# Mutational series of a nanobody against ribosomal silencing factor RsfS

The target was ribosomal silencing factor RsfS from Planctomycetota.

Target sequence: MSSLERACLCARVCEQFKGQDIVVLDVTKITPLFDYFIITTANNQRQAHAIAEEIRVLMKQDHANRRNIEGKDSNWILGDYGDVVLHIFTDDARELYDLERLWGDAPQLDWQSHKPADSQ

Starting nanobody (VHH), numbered sequentially along the chain: QVQLQESGGGLVQPGGSLRLSCAASGFTFSYDIMSWVRQAPEKGLEWVSTITQDGSETYYKDSVKGRFTVSRDNAKNTLYLQMNSLKPEDAAQYYCARLDFWRDALFIKGGGLRGQGTQVTVSS

This is the structural model for those sequences.
Amino acid sequence: MSSLERACLCARVCEQFKGQDIVVLDVTKITPLFDYFIITTANNQRQAHAIAEEIRVLMKQDHANRRNIEGKDSNWILGDYGDVVLHIFTDDARELYDLERLWGDAPQLDWQSHKPADSQ
Amino acid sequence: QVQLQESGGGLVQPGGSLRLSCAASGFTFSYDIMSWVRQAPEKGLEWVSTITQDGSETYYKDSVKGRFTVSRDNAKNTLYLQMNSLKPEDAAQYYCARLDFWRDALFIKGGGLRGQGTQVTVSS
């Protein structure tokens, strides 16, 4: 599975678990370290953990380079999967850290248009 | 403890040049991808440039391409930003940062940046 496909899968899991304001940033033109950042807002820790855990399981199955989760009990959970990085924020933390402005030159991917069934 | 100290800012006329430096200590500098970020008054942080560990690849925000050059001297634990053809919109407080900032809560969560930054002012 490509990094693009993995990023879109992460976004769909965020949506499935009712994550809000799901954004996928294409950082391939900004750094060699990462391809995509997935950003979503969770309303509570239970929701945030459910999103993070489901994605961790899926990334483990795909044999991604690195599988680290940081900040599990904080207002910002980071899942580092090598070329794909997951960011789960509370609403206040998302506004404070404003990764979309920090990486404002990064295009936002239309992840909803990437369907595996349509690409077969 | 990680320390980053920015310097080299100042007041210049439009079209002028400045060279920023970032002295690093408290970590193995050569193992980290480094970035420059900037903040204009009452605005959020904005990424400017990134350089790989050995300096072989460099990346720039579109509005500074061709005007700014990032470099590093790993023997001196120092990161540089050569800024040419400066414009009023480049005026900001400039900070250096490790690109691993999402794993380092002190970059963002602790009020962000490790150093005090260096001010670049461009008078029209």
């Amino acid at each position: 599975m490509s990094s693009l496909e993995r990023a879109c899968l992460c976004a769909r899991v965020c949506e499935q678990f009712k994550g809000q304001d799901i954004v996928v940033l294409d950082v391939t033109k900004i750094t060699p370290l990462f391809d995509y950042f997935i950003i979503t807002t969770a309303n509570n820790q239970r929701q945030a953990h459910a999103i993070a855990e489901e994605i961790r399981v899926l990334m483990k199955q795909d044999h991604a380079n690195r599988r680290n989760i940081e900040g599990k009990d904080s207002n910002w959970i980071l899942g580092d999967y090598g070329d794909v990085v997951l960011h789960i924020f509370t609403d206040d933390a998302r506004e404070l850290y404003d990764l979309e402005r920090l990486w404002g030159d990064a295009p936002q991917l239309d992840w909803q248009s990437h369907k595996p069934a349509d690409s077969q | 403890q990680v320390q980053l100290q920015e310097s080299g800012g100042g007041l210049v006329q439009p079209g002028g040049s400045l060279r920023l430096s970032c002295a690093a200590s408290g970590f193995t500098f050569s193992y980290d991808i480094m970035s420059w970020v900037r903040q204009a008054p009452e605005k959020g942080l904005e990424w400017v440039s990134t350089i790989t560990q050995d300096g072989s690849e460099t990346y720039y925000k579109d509005s500074v391409k061709g005007r700014f050059t990032v470099s590093r001297d790993n023997a001196k634990n120092t990161l540089y930003l050569q800024m040419n053809s400066l414009k009023p919109e480049d005026a900001a407080q400039y900070y250096c940062a490790r690109l691993d900032f999402w794993r380092d809560a002190l970059f963002i969560k602790g009020g962000g940046l490790r150093g005090q930054g260096t001010q670049v002012t461009v008078s029209s």

All structures and changes in binding were predicted computationally, and none was confirmed by measurement.

## Trial 1. Arg103His

The model indicated that Arg103His, in the binder's CDR3, weakened the interface. Histidine is shorter than arginine and mostly uncharged, but neither design could be placed reliably on the target, so no contact explained the result. The starting design remained the parent sequence.

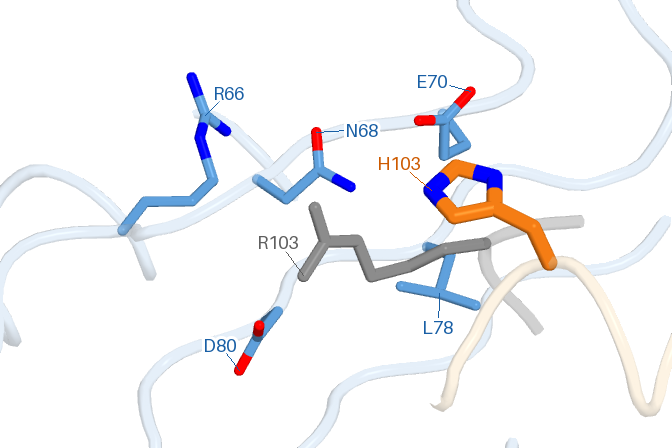
Arg103His is shown with target Arg66, Asn68, Glu70, Leu78 and Asp80, with the old side chain in gray, the new one in orange and target residues in blue. Only one of the repeated predictions is pictured each time, with dashes for its possible hydrogen bonds; the text follows the consensus of the predictions, so the two can differ.

## Trial 2. Tyr59Ser, Leu99Phe and Lys109His

Tyr59Ser in CDR2, with Leu99Phe and Lys109His in CDR3, was a predicted regression from the parent sequence. The mutations removed one aromatic ring, enlarged a hydrophobic side chain and replaced a flexible cation. The binding geometry remained uncertain, leaving the cause unresolved, and none was kept.

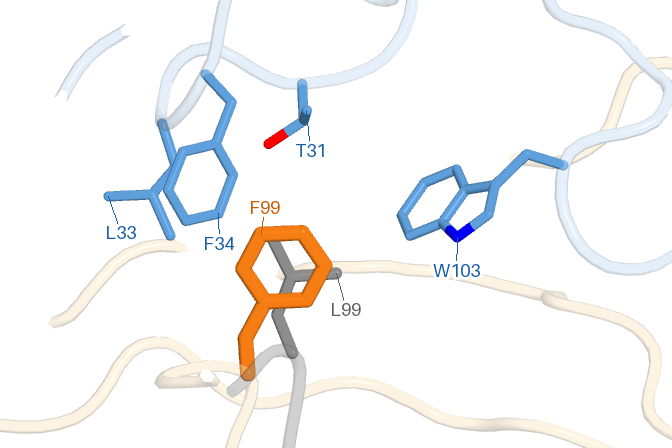
Binder Leu99Phe is shown with target Thr31, Leu33, Phe34 and Trp103.

## Trial 3. Tyr59Phe, Phe101His and Arg103Ser

The complex formed by the binder bearing Tyr59Phe, Phe101His and Arg103Ser was predicted to be tighter than that of the parent sequence. A defined binding mode emerged, in which binder Phe59 lay against target Lys29, Ile30 and Pro32, a loop offering nonpolar surface to a ring. Binder His101 and Ser103 made no persistent target contacts, so any contribution from them was probably indirect. No single mutation could be credited, and all three were carried forward.

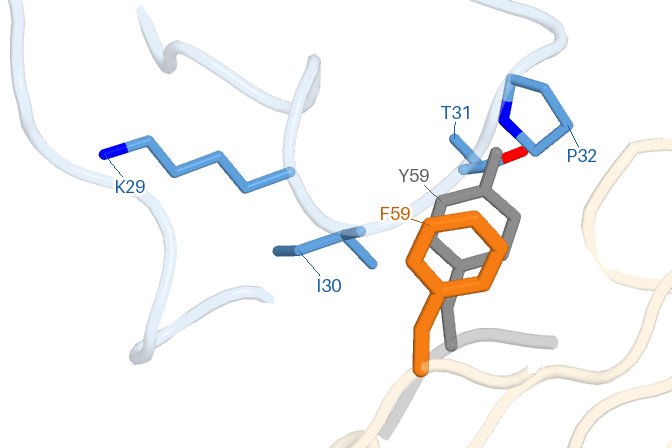
Tyr59Phe is shown with target Lys29, Ile30, Thr31 and Pro32.

## Trial 4. Trp102Ser, Leu106Gly and Phe107Tyr

In the model, the CDR3 mutations Trp102Ser, Leu106Gly and Phe107Tyr greatly weakened the interface. In the parent sequence, Trp102 covered a largely hydrophobic target patch of Phe34, Phe37, Leu78, Val85 and His87, while binder Leu106 and Phe107 rested against target Trp76. The variant had no reliable placement and was set aside. Serine and glycine probably left too little nonpolar bulk to cover these surfaces.

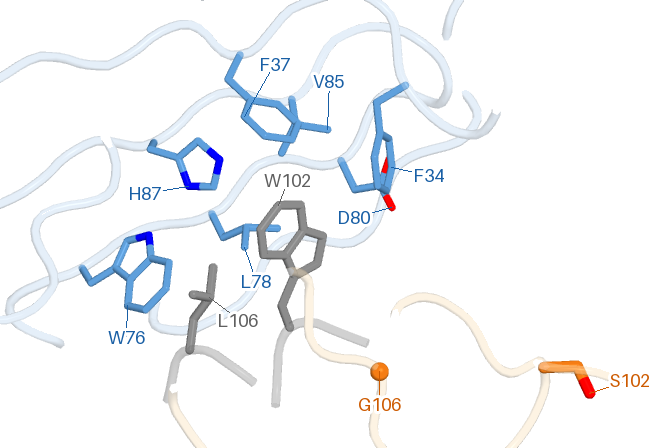
Trp102Ser and Leu106Gly are overlaid on the parent's pose, with target Phe34, Phe37, Trp76, Leu78, Val85 and His87.

## Trial 5. Leu99Val, Leu106Ile and Phe107Thr

Leu99Val, Leu106Ile and Phe107Thr amounted to a computed step back from the parent sequence. Binder Leu99 had packed against target Trp103, whereas the shorter valine only grazed target Thr31, Leu33 and Phe34. Binder residue 106 shifted from target Trp76 to Leu102, and binder Thr107 met target Tyr97 as well as Trp76. Binder Trp102 gained target Trp103 but lost Val85 and His87. The three β-branched residues may have rearranged CDR3 into a poorer fit, and they were not retained.

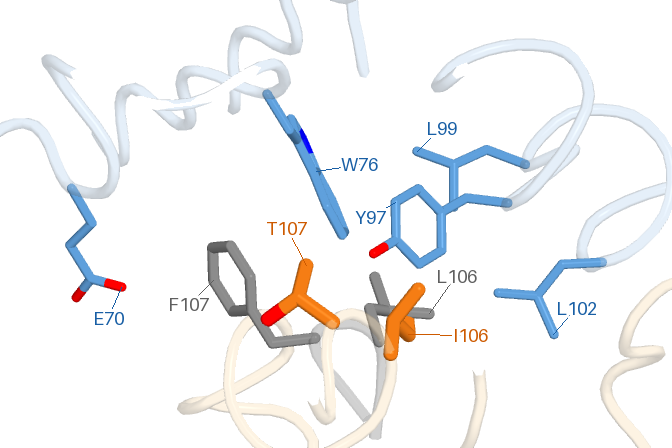
Leu106Ile and Phe107Thr are shown with target Glu70, Trp76, Tyr97, Leu99 and Leu102.

## Trial 6. Trp102Ser, Leu106Gly and Lys109Arg

With Trp102Ser, Leu106Gly and Lys109Arg, the complex was expected to be far looser than with the parent sequence. Binder Lys109 had touched target Leu96 and hydrogen-bonded to its backbone, but the variant lacked a dependable orientation, so arginine's role could not be assessed. The similar result in trial 4 pointed to the shared loss of binder Trp102 and Leu106 packing, without separating the two. The parent sequence was kept.

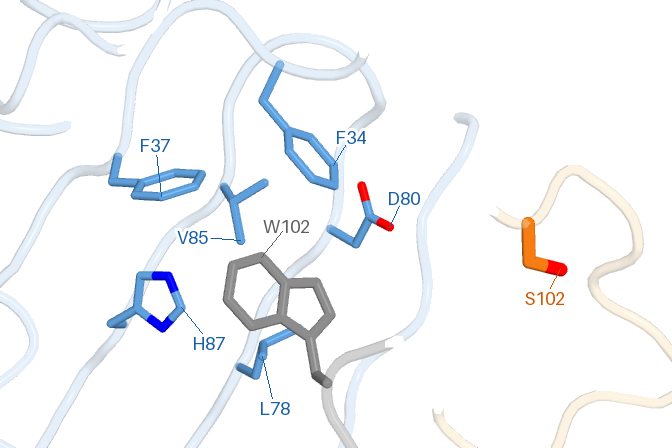
Trp102Ser is overlaid on the parent's pose, with target Phe34, Phe37, Leu78, Asp80, Val85 and His87.

## Trial 7. Ile33Leu, Phe59Ile and Asp100Phe

Modelling indicated that Ile33Leu, Phe59Ile and Asp100Phe severely weakened the interface. All three binder positions had engaged one target loop: Ile33 at Pro32 and Leu33, Phe59 at Lys29, Ile30 and Pro32, and Asp100 at Leu33. The variant could not be positioned with confidence and was dropped. Changing side-chain shape in all three CDRs at once plausibly spoiled the fit around this loop.

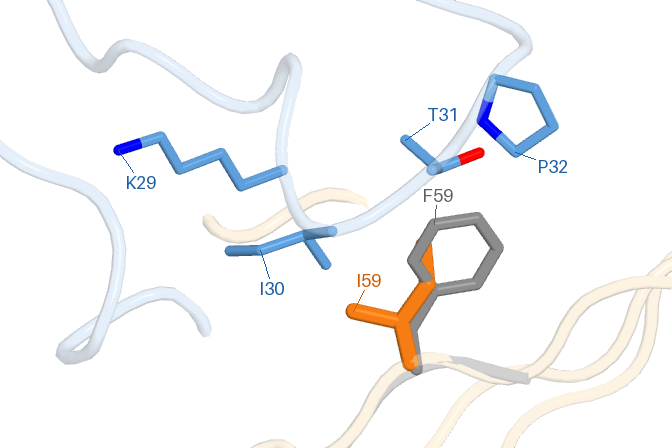
Phe59Ile is overlaid on the parent's pose, with target Lys29, Ile30, Thr31 and Pro32.

## Trial 8. Ile33Val

Ile33Val, in CDR1, was a large predicted improvement on the parent sequence. Valine is one carbon smaller than isoleucine and also β-branched, and it preserved the packing on target Pro32 and Leu33. Elsewhere, binder Trp102 gained a hydrogen bond to target Asp80 and left Phe37 and His87, while binder Lys109 stopped packing on target Leu96.

The effect belonged to this mutation alone, although its own contacts did not explain it. The smaller side chain may have let the binder settle differently against the target. Val33 was carried forward.

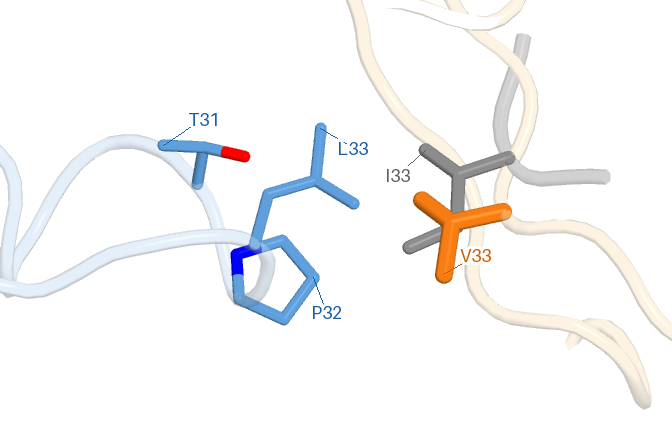
Binder Ile33Val is shown with target Thr31, Pro32 and Leu33.

## Trial 9. Phe59Tyr, Trp102Gly and Ile108Phe

The binder bearing Phe59Tyr, Trp102Gly and Ile108Phe was predicted to form a much looser complex than the parent sequence. Glycine gave up the tryptophan's packing on target Phe34, Leu78, Asp80 and Val85 and its hydrogen bond to Asp80. Binder Asp100 also lost target Leu33 and Phe34.

Binder Tyr59 maintained contact with target Ile30 and Pro32, binder Phe108 reached target Leu99 and Leu102 in addition to Trp76, and binder Lys109 gained packing and a backbone hydrogen bond at target Trp76. These additions apparently could not offset uncovering the hydrophobic patch, and the variant was discarded.

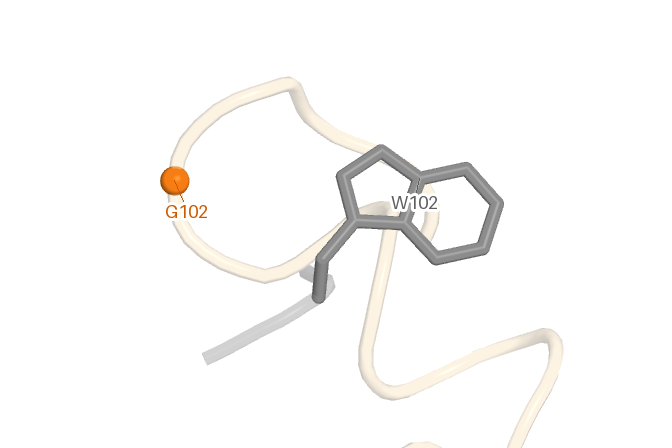
Trp102Gly is shown with the parent binder overlaid on the new pose, with no target residue near enough to be drawn.

## Trial 10. Phe59Tyr, His101Ile and Asp104Ile

According to the model, Phe59Tyr, His101Ile and Asp104Ile greatly strengthened the interface. Binder His101 and Asp104 had made no stable target contacts. Ile101 now occupied the target patch of Phe34, Leu78, Asp80 and Val85, and Ile104 packed against target Trp103. Binder Trp102 left target Phe34 and lay against Glu70, while binder Asp100 lost target Leu33 and Phe34.

Binder Tyr59 spanned target Lys29 through Pro32, where phenylalanine had met only Ile30 and Pro32. Binder Thr50 gained a hydrogen bond to the target Ile30 backbone, and both it and binder Leu99 reached target Thr31. Matching aliphatic side chains to nonpolar target surfaces was a plausible source of the gain, although no mutation was isolated. This variant became the parent sequence.

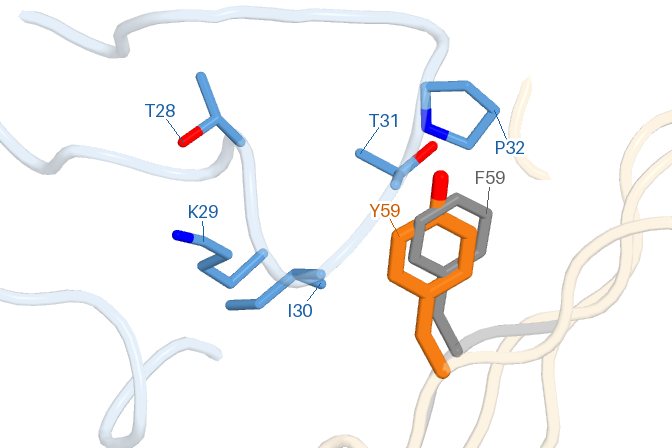
Phe59Tyr is shown with target Thr28, Lys29, Ile30, Thr31 and Pro32.

## Trial 11. Ala105Gly

Ala105Gly was computed to be a regression from the parent sequence. The alanine methyl group had rested on target Trp76, which glycine scarcely reached. Binder Leu99 also lost target Thr31 and Leu33, and binder Ile104 lost target Trp103. Beyond removing a small hydrophobic contact, glycine may have made CDR3 more flexible and unsettled its neighbours. Ala105 was retained.

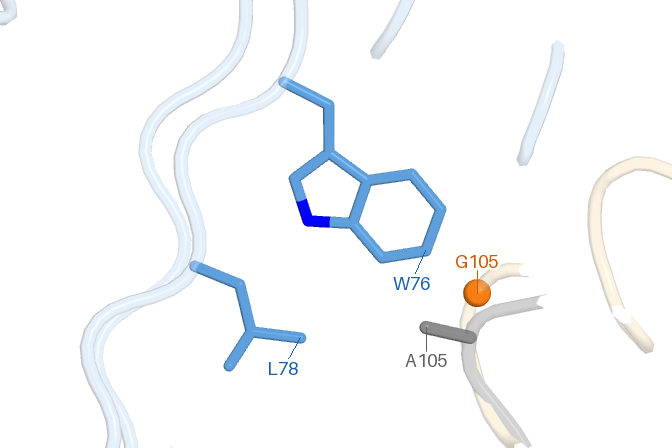
Ala105Gly is shown with target Trp76 and Leu78.

## Trial 12. Trp102Asn, Ile108Tyr and Lys109Tyr

The complex containing Trp102Asn, Ile108Tyr and Lys109Tyr was expected to be far looser than that of the parent sequence. Binder Ile108 had fitted among target Trp76, Tyr97, Leu99 and Leu102, of which tyrosine kept only Tyr97. At binder position 109, packing on target Trp76 and Tyr97 gave way to a hydrogen bond with Tyr97, and binder Asn102 did not hold the contact with target Glu70.

Binder Ile104 moved from target Trp103 to Trp76, and binder Thr50 and Leu99 lost target Thr31. The new hydrogen bond seemed a poor exchange for so much packing, and the mutations were not adopted.

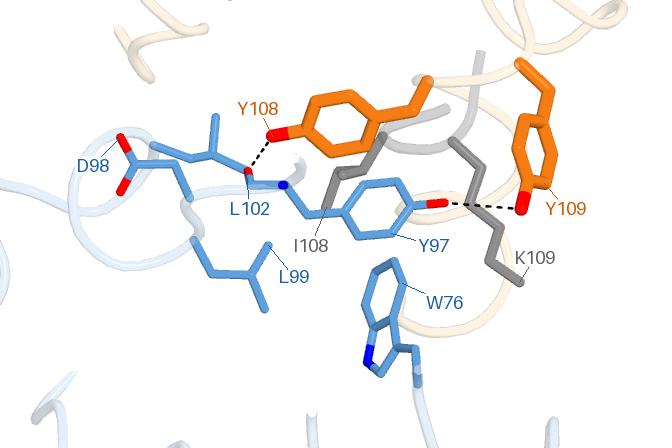
Ile108Tyr and Lys109Tyr are shown with target Trp76, Tyr97, Asp98, Leu99 and Leu102.

## Trial 13. Thr52Tyr, Ile104Tyr and Ile108Phe

The model indicated that Thr52Tyr, Ile104Tyr and Ile108Phe sharply weakened the interface. Each aromatic residue kept its predecessor's partners, and binder Tyr104 added target Leu102, so local contacts did not account for the decline. Farther away, binder Thr50 lost its hydrogen bond to target Ile30 and its packing on Thr31, and binder Lys61 replaced Trp47 in packing against target Asp105. The added bulk may have displaced the binder. The parent sequence was unchanged.

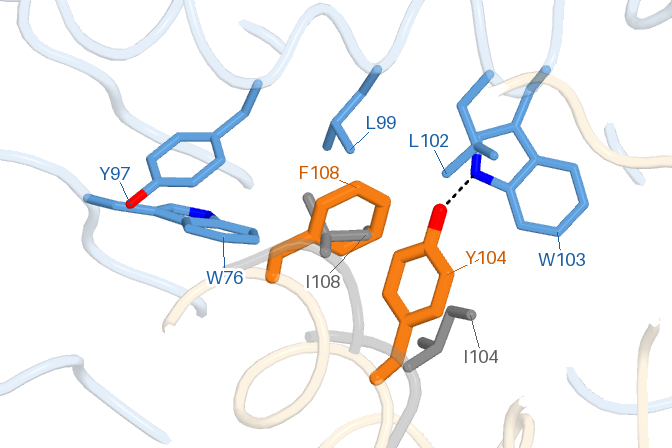
Ile108Phe and Ile104Tyr are shown with target Trp76, Tyr97, Leu99, Leu102 and Trp103.

## Trial 14. Thr52Ile, Tyr59Asp and Ile101Met

Thr52Ile, Tyr59Asp and Ile101Met gave a large predicted regression from the parent sequence. Binder Thr52 had touched target Pro32, Tyr59 had lain along the same target loop, and binder Ile101 had covered the patch around target Phe34. No trustworthy binding mode remained, and the variant was not kept. Replacing a ring with a short carboxylate was one plausible cause, but the other two mutations could also have contributed.

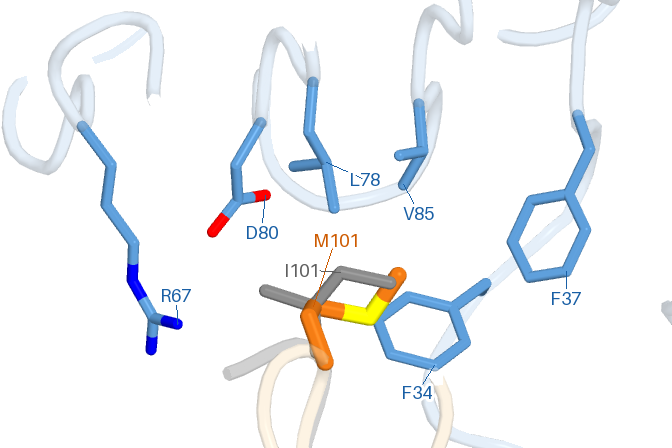
Ile101Met is overlaid on the parent's pose, with target Phe34, Phe37, Arg67, Leu78, Asp80 and Val85.

## Trial 15. Thr50Tyr, Tyr59Glu and Ala105Val

With Thr50Tyr, Tyr59Glu and Ala105Val, the modelled complex was much looser than with the parent sequence. Binder Tyr50 packed on target Ile30, Thr31 and Pro32 but lacked threonine's hydrogen bond, and binder Glu59 only brushed target Lys29 and Ile30. Binder Val105 still met target Trp76. Binder Gly44, Trp47 and Ile108 lost their respective interactions with target Arg101, Asp105 and Leu99, suggesting that the disturbance spread across the interface. The parent sequence was retained.

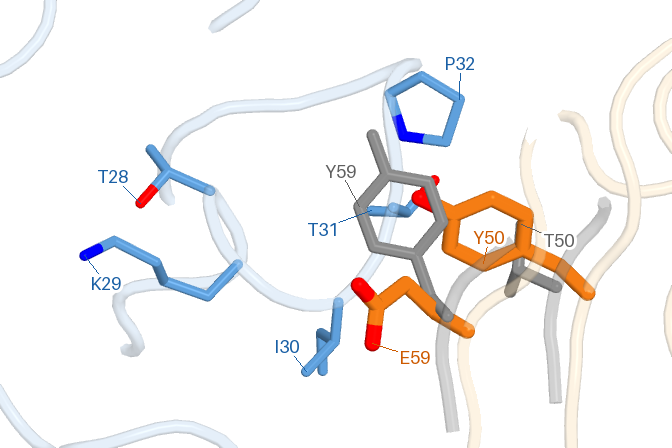
Thr50Tyr and Tyr59Glu are shown with target Thr28 through Pro32.

## Trial 16. Thr52Ser, Tyr59His and Leu99Phe

In the model, Thr52Ser, Tyr59His and Leu99Phe weakened the interface. Binder Ser52 no longer reached target Pro32. Binder His59 hydrogen-bonded to the target Lys29 backbone but gave up Thr31 and Pro32. Binder Phe99 exchanged target Leu33 for Phe34, and binder Trp47 lost target Asp105. Reduced coverage of the target's proline ring may have outweighed the new hydrogen bond, and the variant was set aside.

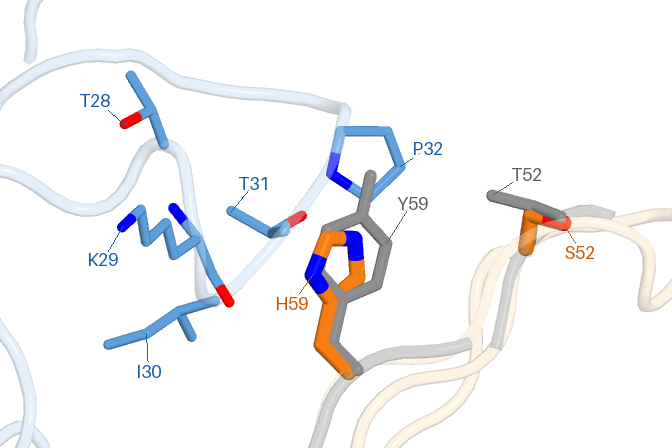
Tyr59His and Thr52Ser are shown with target Thr28 through Pro32.

## Trial 17. Glu57Tyr

Glu57Tyr, in CDR2, produced essentially no predicted change from the parent sequence. Glutamate had only marginal contact with target Pro32, and tyrosine formed no lasting contact, consistent with a peripheral position where charge and size mattered little. Glu57 was kept.

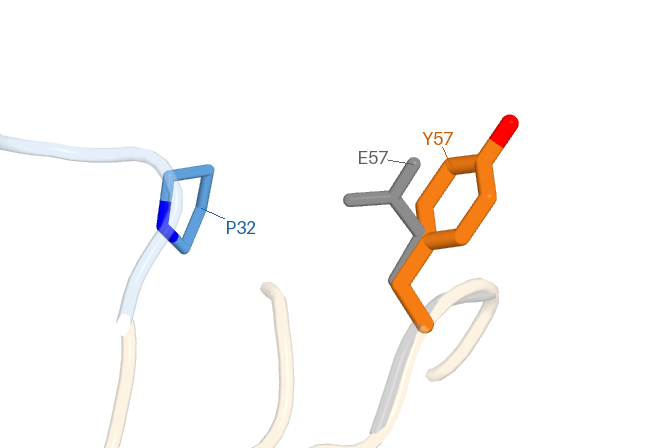
Glu57Tyr is shown with target Pro32.

## Final design and predicted preferences of the target

The best design was that of trial 10, which was predicted to bind far better than the start, with a confidently modelled interface. Its net mutations were Ile33Val, Phe101Ile, Arg103Ser and Asp104Ile, position 59 having returned to tyrosine.

Final sequence: QVQLQESGGGLVQPGGSLRLSCAASGFTFSYDVMSWVRQAPEKGLEWVSTITQDGSETYYKDSVKGRFTVSRDNAKNTLYLQMNSLKPEDAAQYYCARLDIWSIALFIKGGGLRGQGTQVTVSS

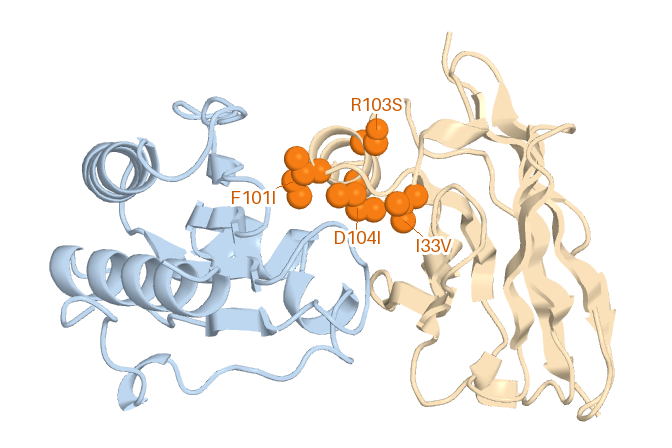
The whole final complex is shown with the target in pale blue, the binder in pale orange and side chains that differ from the start as orange spheres.

The predictions favored aliphatic CDR3 side chains on the target's hydrophobic surfaces. Binder Ile101 covered target Phe34, Leu78 and Val85, binder Leu99 and Ile104 met target Trp103, and binder Ala105 rested on target Trp76. Binder Ile108 bridged that strand residue and the target's helical Tyr97, Leu99 and Leu102, with binder Lys109 alongside.

Along the target loop from Lys29 to Leu33, the predictions favored an aromatic ring at binder position 59 and small β-branched residues at 33, 50 and 52, with Thr50 bonding to the target backbone. The binder framework, which was not varied, added backbone hydrogen bonds from Gly44 to target Arg101 and from Leu45 and Trp47 to target Leu102, plus a salt bridge from Lys61 to target Asp105.

The predictions disfavored binders with glycine at 105, small or acidic residues at 59, aromatic bulk at 50, 52, 104 or 108, or a small residue in place of Trp102. Of these preferences, only valine at 33 and alanine at 105 rested on single mutations, and the others were inferred from combined changes and modelled contacts.